# Side-chain swaps in a minibinder against an anti-sigma factor antagonist

The target is an anti-sigma factor antagonist from Myxococcia, possibly one domain of it: MLKHELTEQAGVVVLRVQEENLDALTVPEARLLVEQLVERGGIKVVFEMSAVKVIDSSGVAIIVSLFKRLRALGGAVRVAGVAGQPKDIFAMLRLDQALPIFPTADEALKGF

The starting binder, 66 residues long: SEVPGLTAEEFAERIRGATSLEELYEIFRPFLYNEGPIDDESYERIVALYIAPMIRQLRRERRRRQ

Here is the predicted structure of the unmutated complex.
Amino acid sequence: MLKHELTEQAGVVVLRVQEENLDALTVPEARLLVEQLVERGGIKVVFEMSAVKVIDSSGVAIIVSLFKRLRALGGAVRVAGVAGQPKDIFAMLRLDQALPIFPTADEALKGF
Amino acid sequence: SEVPGLTAEEFAERIRGATSLEELYEIFRPFLYNEGPIDDESYERIVALYIAPMIRQLRRERRRRQ
């Protein structure tokens, strides 16, 4: 069962992942949460991951896949709270140049 | 404008053949915006194929500098 927090501000859903690992063990449940958000009409999402200390290829793939999926629906994903090992991975993969990444969820919400 | 869509097999072949970090990124960047028919499982597999050699190469370069 994936630990998380959901809030909504001005039509934007903030999904805060409260797991320390975003990997093959936790990604299936994260995917289900995203599907539920989309069913409820949420197409603007802030993916808040400040609690995540370790990410692997499954975790990266789900974030990139979410980005693609929401773009196709006319929405968008913004990522917040990338730090530590996830920050190093994002920089190595140049995802910090390809995805809209913000220091905090509050910053990610501005103009969303 | 987007790069015309490639298949998952074509992306995988290009990634496996890449010889530099710049080449890997130039293959991956259009993949992020690919409009071709790539299902979710194949999408995740291609991301995994990109990540492993990219990280390995960057670690090798960091050790050489230090």
């Amino acid at each position: 069962m994936l630990k998380h927090e959901l809030t909504e501000q001005a039509g934007v859903v903030v999904l805060r992942v409260q797991e320390e690992n975003l990997d093959a063990l936790t990604v299936p449940e994260a995917r289900l949460l995203v599907e539920q958000l989309v069913e409820r009409g949420g197409i603007k999402v802030v993916f808040e991951m400040s609690a995540v200390k370790v990410i692997d290829s499954s975790g990266v793939a789900i974030i990139v896949s979410l980005f693609k999926r929401l773009r196709a629906l006319g929405g968008a994903v913004r990522v917040a709270g990338v730090a530590g090992q996830p920050k190093d991975i994002f920089a190595m993969l140049r995802l910090d140049q390809a995805l809209p990444i913000f220091p905090t969820a509050d910053e990610a919400l501005k103009g969303f | 404008s987007e790069v015309p869509g490639l298949t998952a097999e074509e992306f995988a072949e290009r990634i496996r053949g890449a010889t530099s970090l710049e080449e890997l990124y130039e293959i991956f960047r259009p993949f992020l915006y690919n409009e071709g028919p790539i299902d979710d499982e194949s999408y995740e597999r291609i991301v995994a194929l990109y990540i492993a050699p990219m990280i390995r190469q960057l670690r090798r370069e960091r050790r050489r500098r230090q």

The site was mostly helical. The target offered nonpolar side chains at V60, A61, V64, F67, M92 and L93, with basic ones at R31, K68, R69, R71 and R94. The binder met these mainly through helices 2 and 3.

All structures and outcomes here were computed, and none was checked by experiment. Each candidate was built from and compared with the parent, meaning the best design up to that point. Swapped residues always belong to the binder.

## 1. Y43->F and V47->A

Per the model, these swaps probably impaired recognition of the target. Y43 had rested against target V64, S65 and K68, and V47 against target A61. The candidate could not be placed reliably, so the lost hydroxyl and the smaller side chain could not be judged separately. The starting design remained the parent.

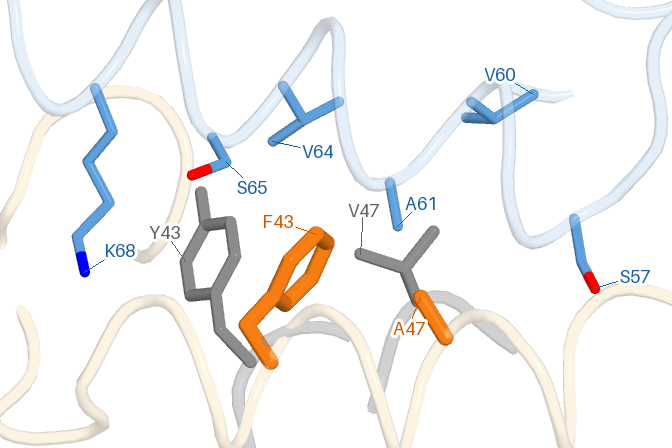
Y43->F and V47->A near target A61, V64, S65 and K68, with old side chains gray, new ones orange and target residues blue. In every panel, a dashed line is a polar contact in that particular model; only those that persist from model to model count as bonds in the text.

## 2. Y33->F and I38->T

This pair may have made the binder less potent and was dropped. Y33 had leaned on target F67 and R71, while loop residue I38 made a backbone hydrogen bond to target K68. No dependable binding geometry emerged, and either swap could have been responsible.

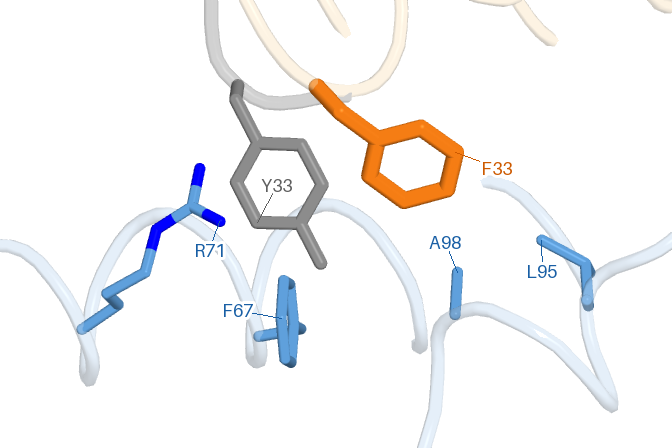
Y33->F beside target F67, R71, L95 and A98.

## 3. Y43->V

The interface after Y43->V was plausibly far more stable, and this candidate became the parent. Valine reached the same target residues as tyrosine: V64, S65 and K68. Elsewhere, binder F31 gained side-chain contact and a backbone hydrogen bond with target K68, and binder Y33 gained a backbone hydrogen bond to target R71. I infer that removing the bulky ring from helix 3 let helix 2 settle closer.

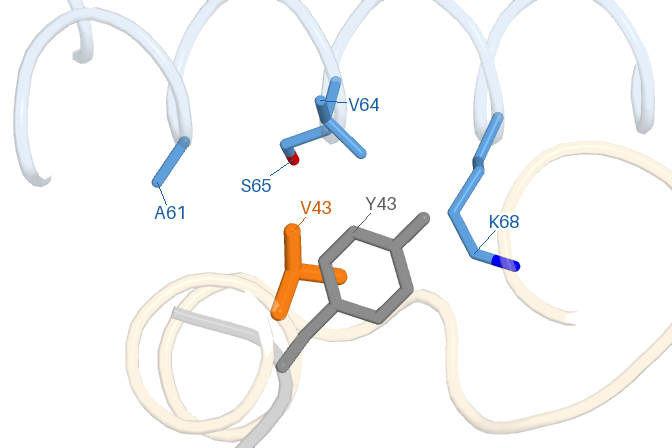
Y43->V against target A61, V64, S65 and K68.

## 4. F28->I and Y50->F

These swaps probably left predicted recognition about the same, so the parent stayed. F28 had grazed target V64 and L95, whereas isoleucine sat against target L93. Phenylalanine at 50 lost tyrosine's hydrogen bond to the L93 backbone and most of its contact there. Binder E22 lost its salt bridge to target R94, but binder F31 and L32 gained nonpolar contacts, perhaps in compensation.

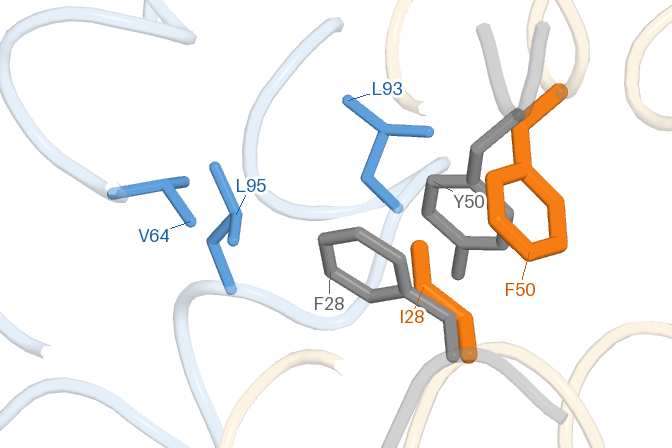
F28->I and Y50->F with target V64, L93 and L95.

## 5. I51->N

I51->N was predicted to make the binder far less potent and was discarded. I51, in helix 3, had nestled among target S57, V60 and L93, and the model found no convincing complex without it. A polar amide likely fitted this largely greasy spot poorly, since burying it means shedding water with few replacement hydrogen bonds.

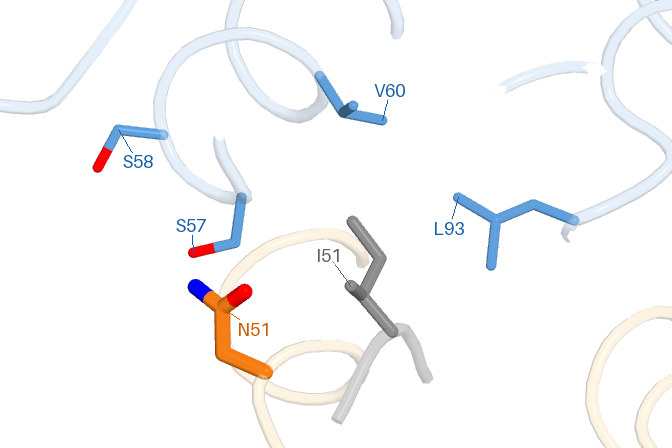
I51->N laid onto the parent's pose, near target S57, S58, V60 and L93.

## 6. I38->R and E44->A

The modelled interface after these swaps was plausibly as stable as before, and neither was kept. Arginine preserved the loop's contact with target K68 and added A72. Alanine gave up E44's salt bridge to target R31 and hydrogen bond to target S58, and only brushed A61. Those polar bonds were apparently dispensable here, unless the arginine offset their loss.

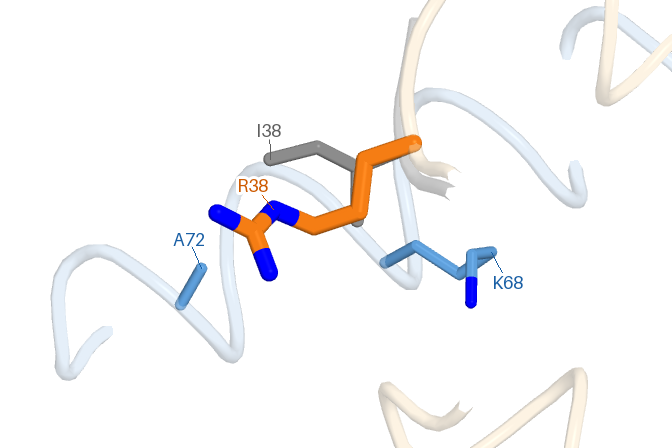
I38->R alongside target K68 and A72.

## 7. F28->Q and E44->L

Per the model, this pair probably impaired recognition severely, and the parent stood. F28 had lain lightly on target V64 and L95, and E44 had bonded to target R31 and S58. The candidate had no trustworthy placement. A polar group facing nonpolar residues, or a greasy one facing polar residues, might each explain that.

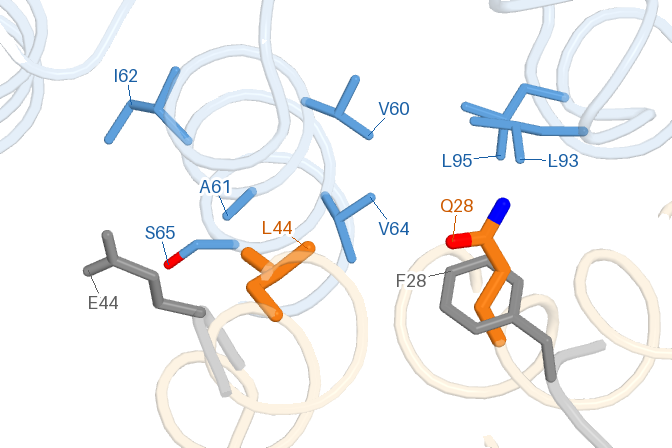
E44->L and F28->Q laid onto the parent's pose, near target V60, A61, V64, S65, L93 and L95.

## 8. Y25->H and G36->R

These swaps may have made the binder more potent, and both went forward. Tyrosine at 25, in helix 2, had touched target R94, while histidine reached L93 as well. In the loop, G36 had skimmed target K68, and arginine found no lasting partner. Binder N34 gained a backbone hydrogen bond to K68 as binder E35 lost one. The smaller ring may have fitted better, though the loop's rearrangement could also have mattered.

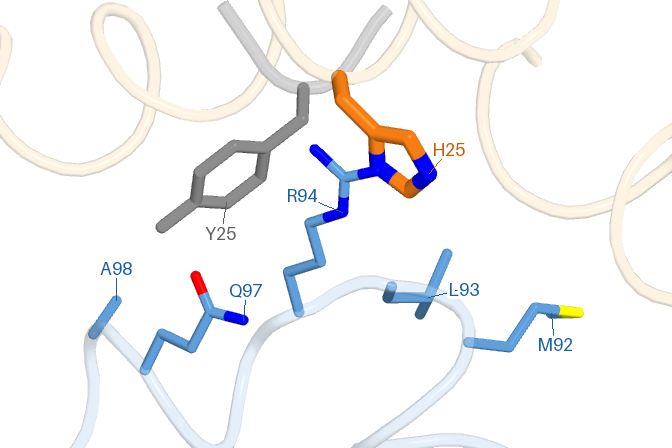
Y25->H near target M92, L93 and R94.

## 9. R29->N and L58->N

The interface after these swaps was plausibly less stable, so they were set aside. Position 29 made no persistent target contact with either residue. L58 had covered target D88 and M92, and asparagine held neither, perhaps being too short and polar. An indirect effect of R29->N remained possible.

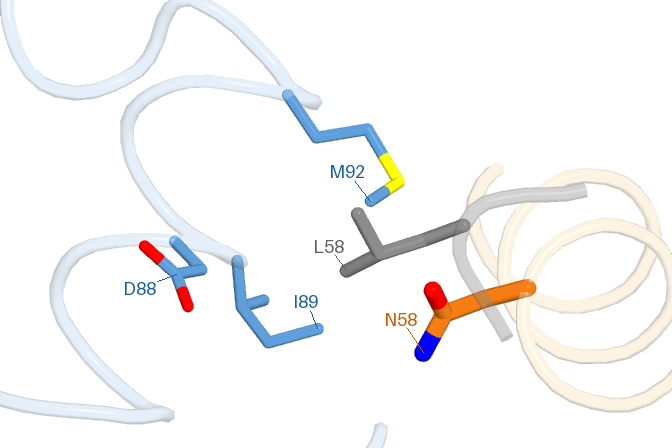
L58->N opposite target D88, I89 and M92.

## 10. F28->H and D40->N

Recognition was probably much impaired by this pair, per the model, and it was dropped. F28 had sat loosely by target V64, L93 and L95. D40, in helix 3, had formed salt bridges with target R31 and R69, despite the nearby negative charge of target E35. The complex could not be modelled with confidence. Losing aspartate's charge was a reasonable suspect, but so was the more polar ring at 28.

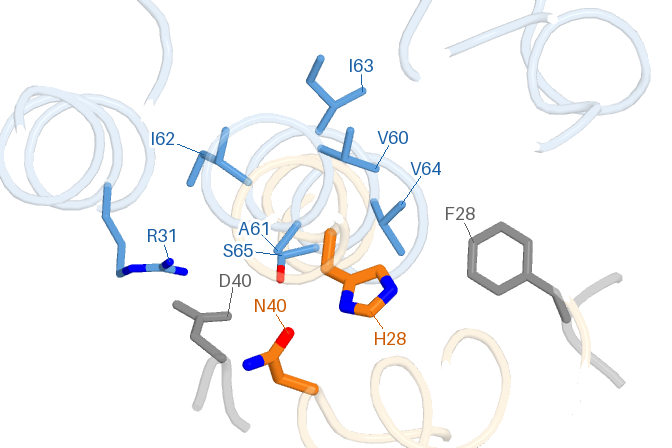
D40->N and F28->H laid onto the parent's pose, near target R31, A61, V64 and S65.

## 11. M54->F and L58->R

These helix 3 swaps may have raised the binder's predicted potency, and the candidate became the parent. Methionine had touched target M92, while phenylalanine spanned M92 and L93. Arginine kept leucine's contact with M92, presumably through its long stem, but not with D88. Binder Y50 regained its hydrogen bond to the L93 backbone. Fuller coverage of this nonpolar patch may have helped, although neither swap was tried alone.

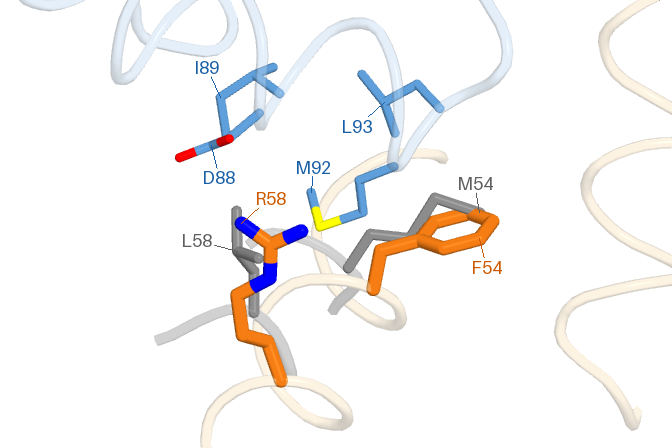
M54->F and L58->R with target D88, I89, M92 and L93.

## 12. Y33->Q and A48->S

The interface after these swaps was plausibly far less stable, and neither was kept. Y33 had lain against target F67 and R71, with hydrogen bonds to R71 and the A98 backbone. Glutamine retained only a glancing contact with R71. Position 48 scarcely reached target S57 either way, though binder V47 lost its hold there. The missing aromatic ring seemed the likelier cause.

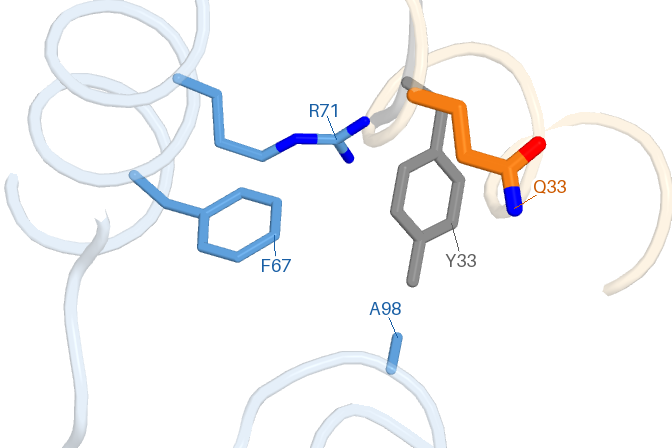
Y33->Q near target F67, R71 and A98.

## 13. E35->R and D40->N

The model suggested that these swaps greatly impaired recognition, leaving the parent in place. Binder E35 had been just within reach of target R71, and D40 had bonded to target R31, R69 and S65. No credible bound arrangement was found. Both swaps made the binder more positive opposite arginines, and D40->N had now featured in two large setbacks, though never alone.

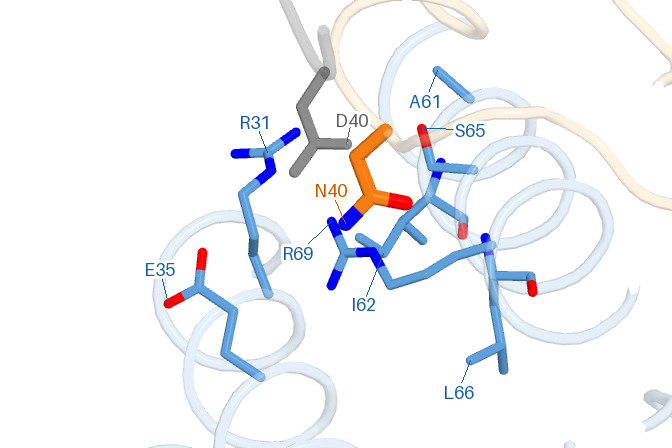
D40->N laid onto the parent's pose, near target R31, E35, S65 and R69.

## 14. F31->W and I55->F

This pair may have made the binder much less potent and was rejected. Tryptophan kept F31's contact and backbone hydrogen bond with target K68 and added V64. I55 had touched target M92, whereas phenylalanine merely brushed D56. Binder L32 shifted from target L95 to F67, and binder E44 and V47 lost contacts, so the added bulk may have nudged the helices out of position.

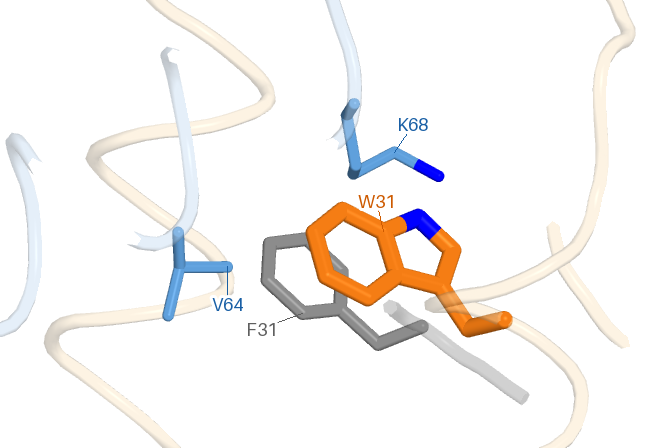
F31->W beside target V64 and K68.

## 15. F31->W and F54->L

The modelled interface after these swaps was plausibly far less stable, so the parent stayed. Tryptophan again added target V64, and leucine still touched target M92 and L93. Binder H25 lost its hydrogen bond to target R94, and binder L32 again traded L95 for F67. The contacts did not explain so large a drop. Suspicion fell on the recurring tryptophan, without proof.

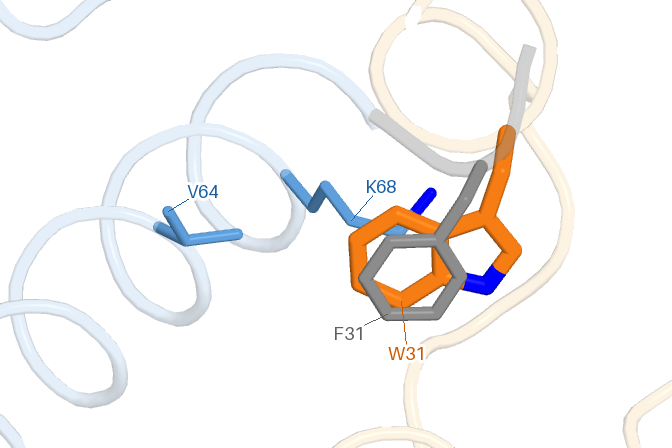
F31->W with target V64 and K68.

## 16. Y33->F and N34->S

Per the model, these swaps probably enhanced recognition, and both were kept. Phenylalanine lost tyrosine's hydrogen bond to the target A98 backbone but lay against F67 and A98 and kept the backbone hydrogen bond to R71. Serine preserved N34's backbone hydrogen bond to target K68. The ring thus seemed to matter more than its hydroxyl. Y33->F had fared worse in candidate 2, so the accompanying swap or the parent likely made the difference.

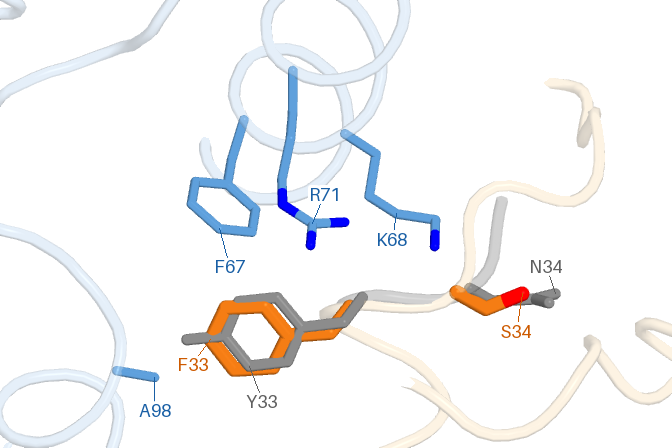
Y33->F and N34->S with target F67, K68, R71 and A98.

## What the predictions favor

Candidate 16 was the best overall, with a confidently modelled interface and far better predicted binding than the start. It carried Y25->H, Y33->F, N34->S, G36->R, Y43->V, M54->F and L58->R.

Final sequence: SEVPGLTAEEFAERIRGATSLEELHEIFRPFLFSERPIDDESVERIVALYIAPFIRQRRRERRRRQ

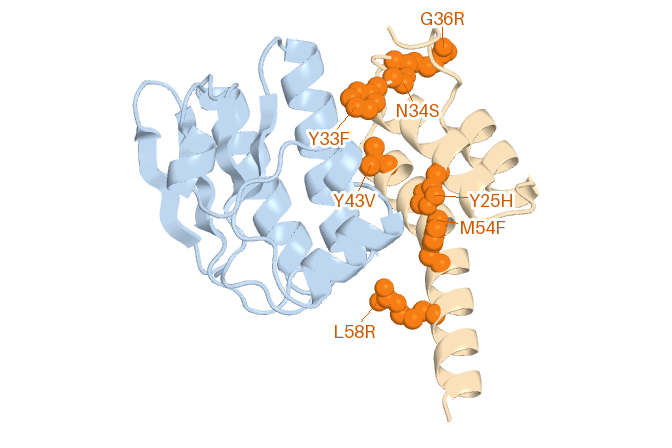
The whole final complex, with the target pale blue, the binder pale orange and side chains that differ from the start as orange spheres.

In helix 3, the predictions favored a compact valine at 43 against target A61, V64 and S65, and a nonpolar residue at 51 against target V60 and L93. Only these positions were tested through single swaps. The paired swaps pointed toward valine at 47, phenylalanine at 54 over target M92 and L93, a long side chain at 58, and aspartate at 40 facing target R31 and R69.

In helix 2 and the following loop, they favored histidine at 25 by target L93 and R94, a nonpolar residue at 28, and an aromatic ring at 33 against target F67. Backbone hydrogen bonds from binder positions 31, 33 and 34 held target K68 and R71. Binder E44 and Y50 also made hydrogen bonds, but each was replaced in a candidate that fared about as well as its parent.

The clearest thing to avoid was asparagine at 51, followed by keeping tyrosine at 43. Less certainly, the predictions disfavored polar residues at 28 and 33, tryptophan at 31, and removing negative charge at 35 and 40 opposite the target's arginines.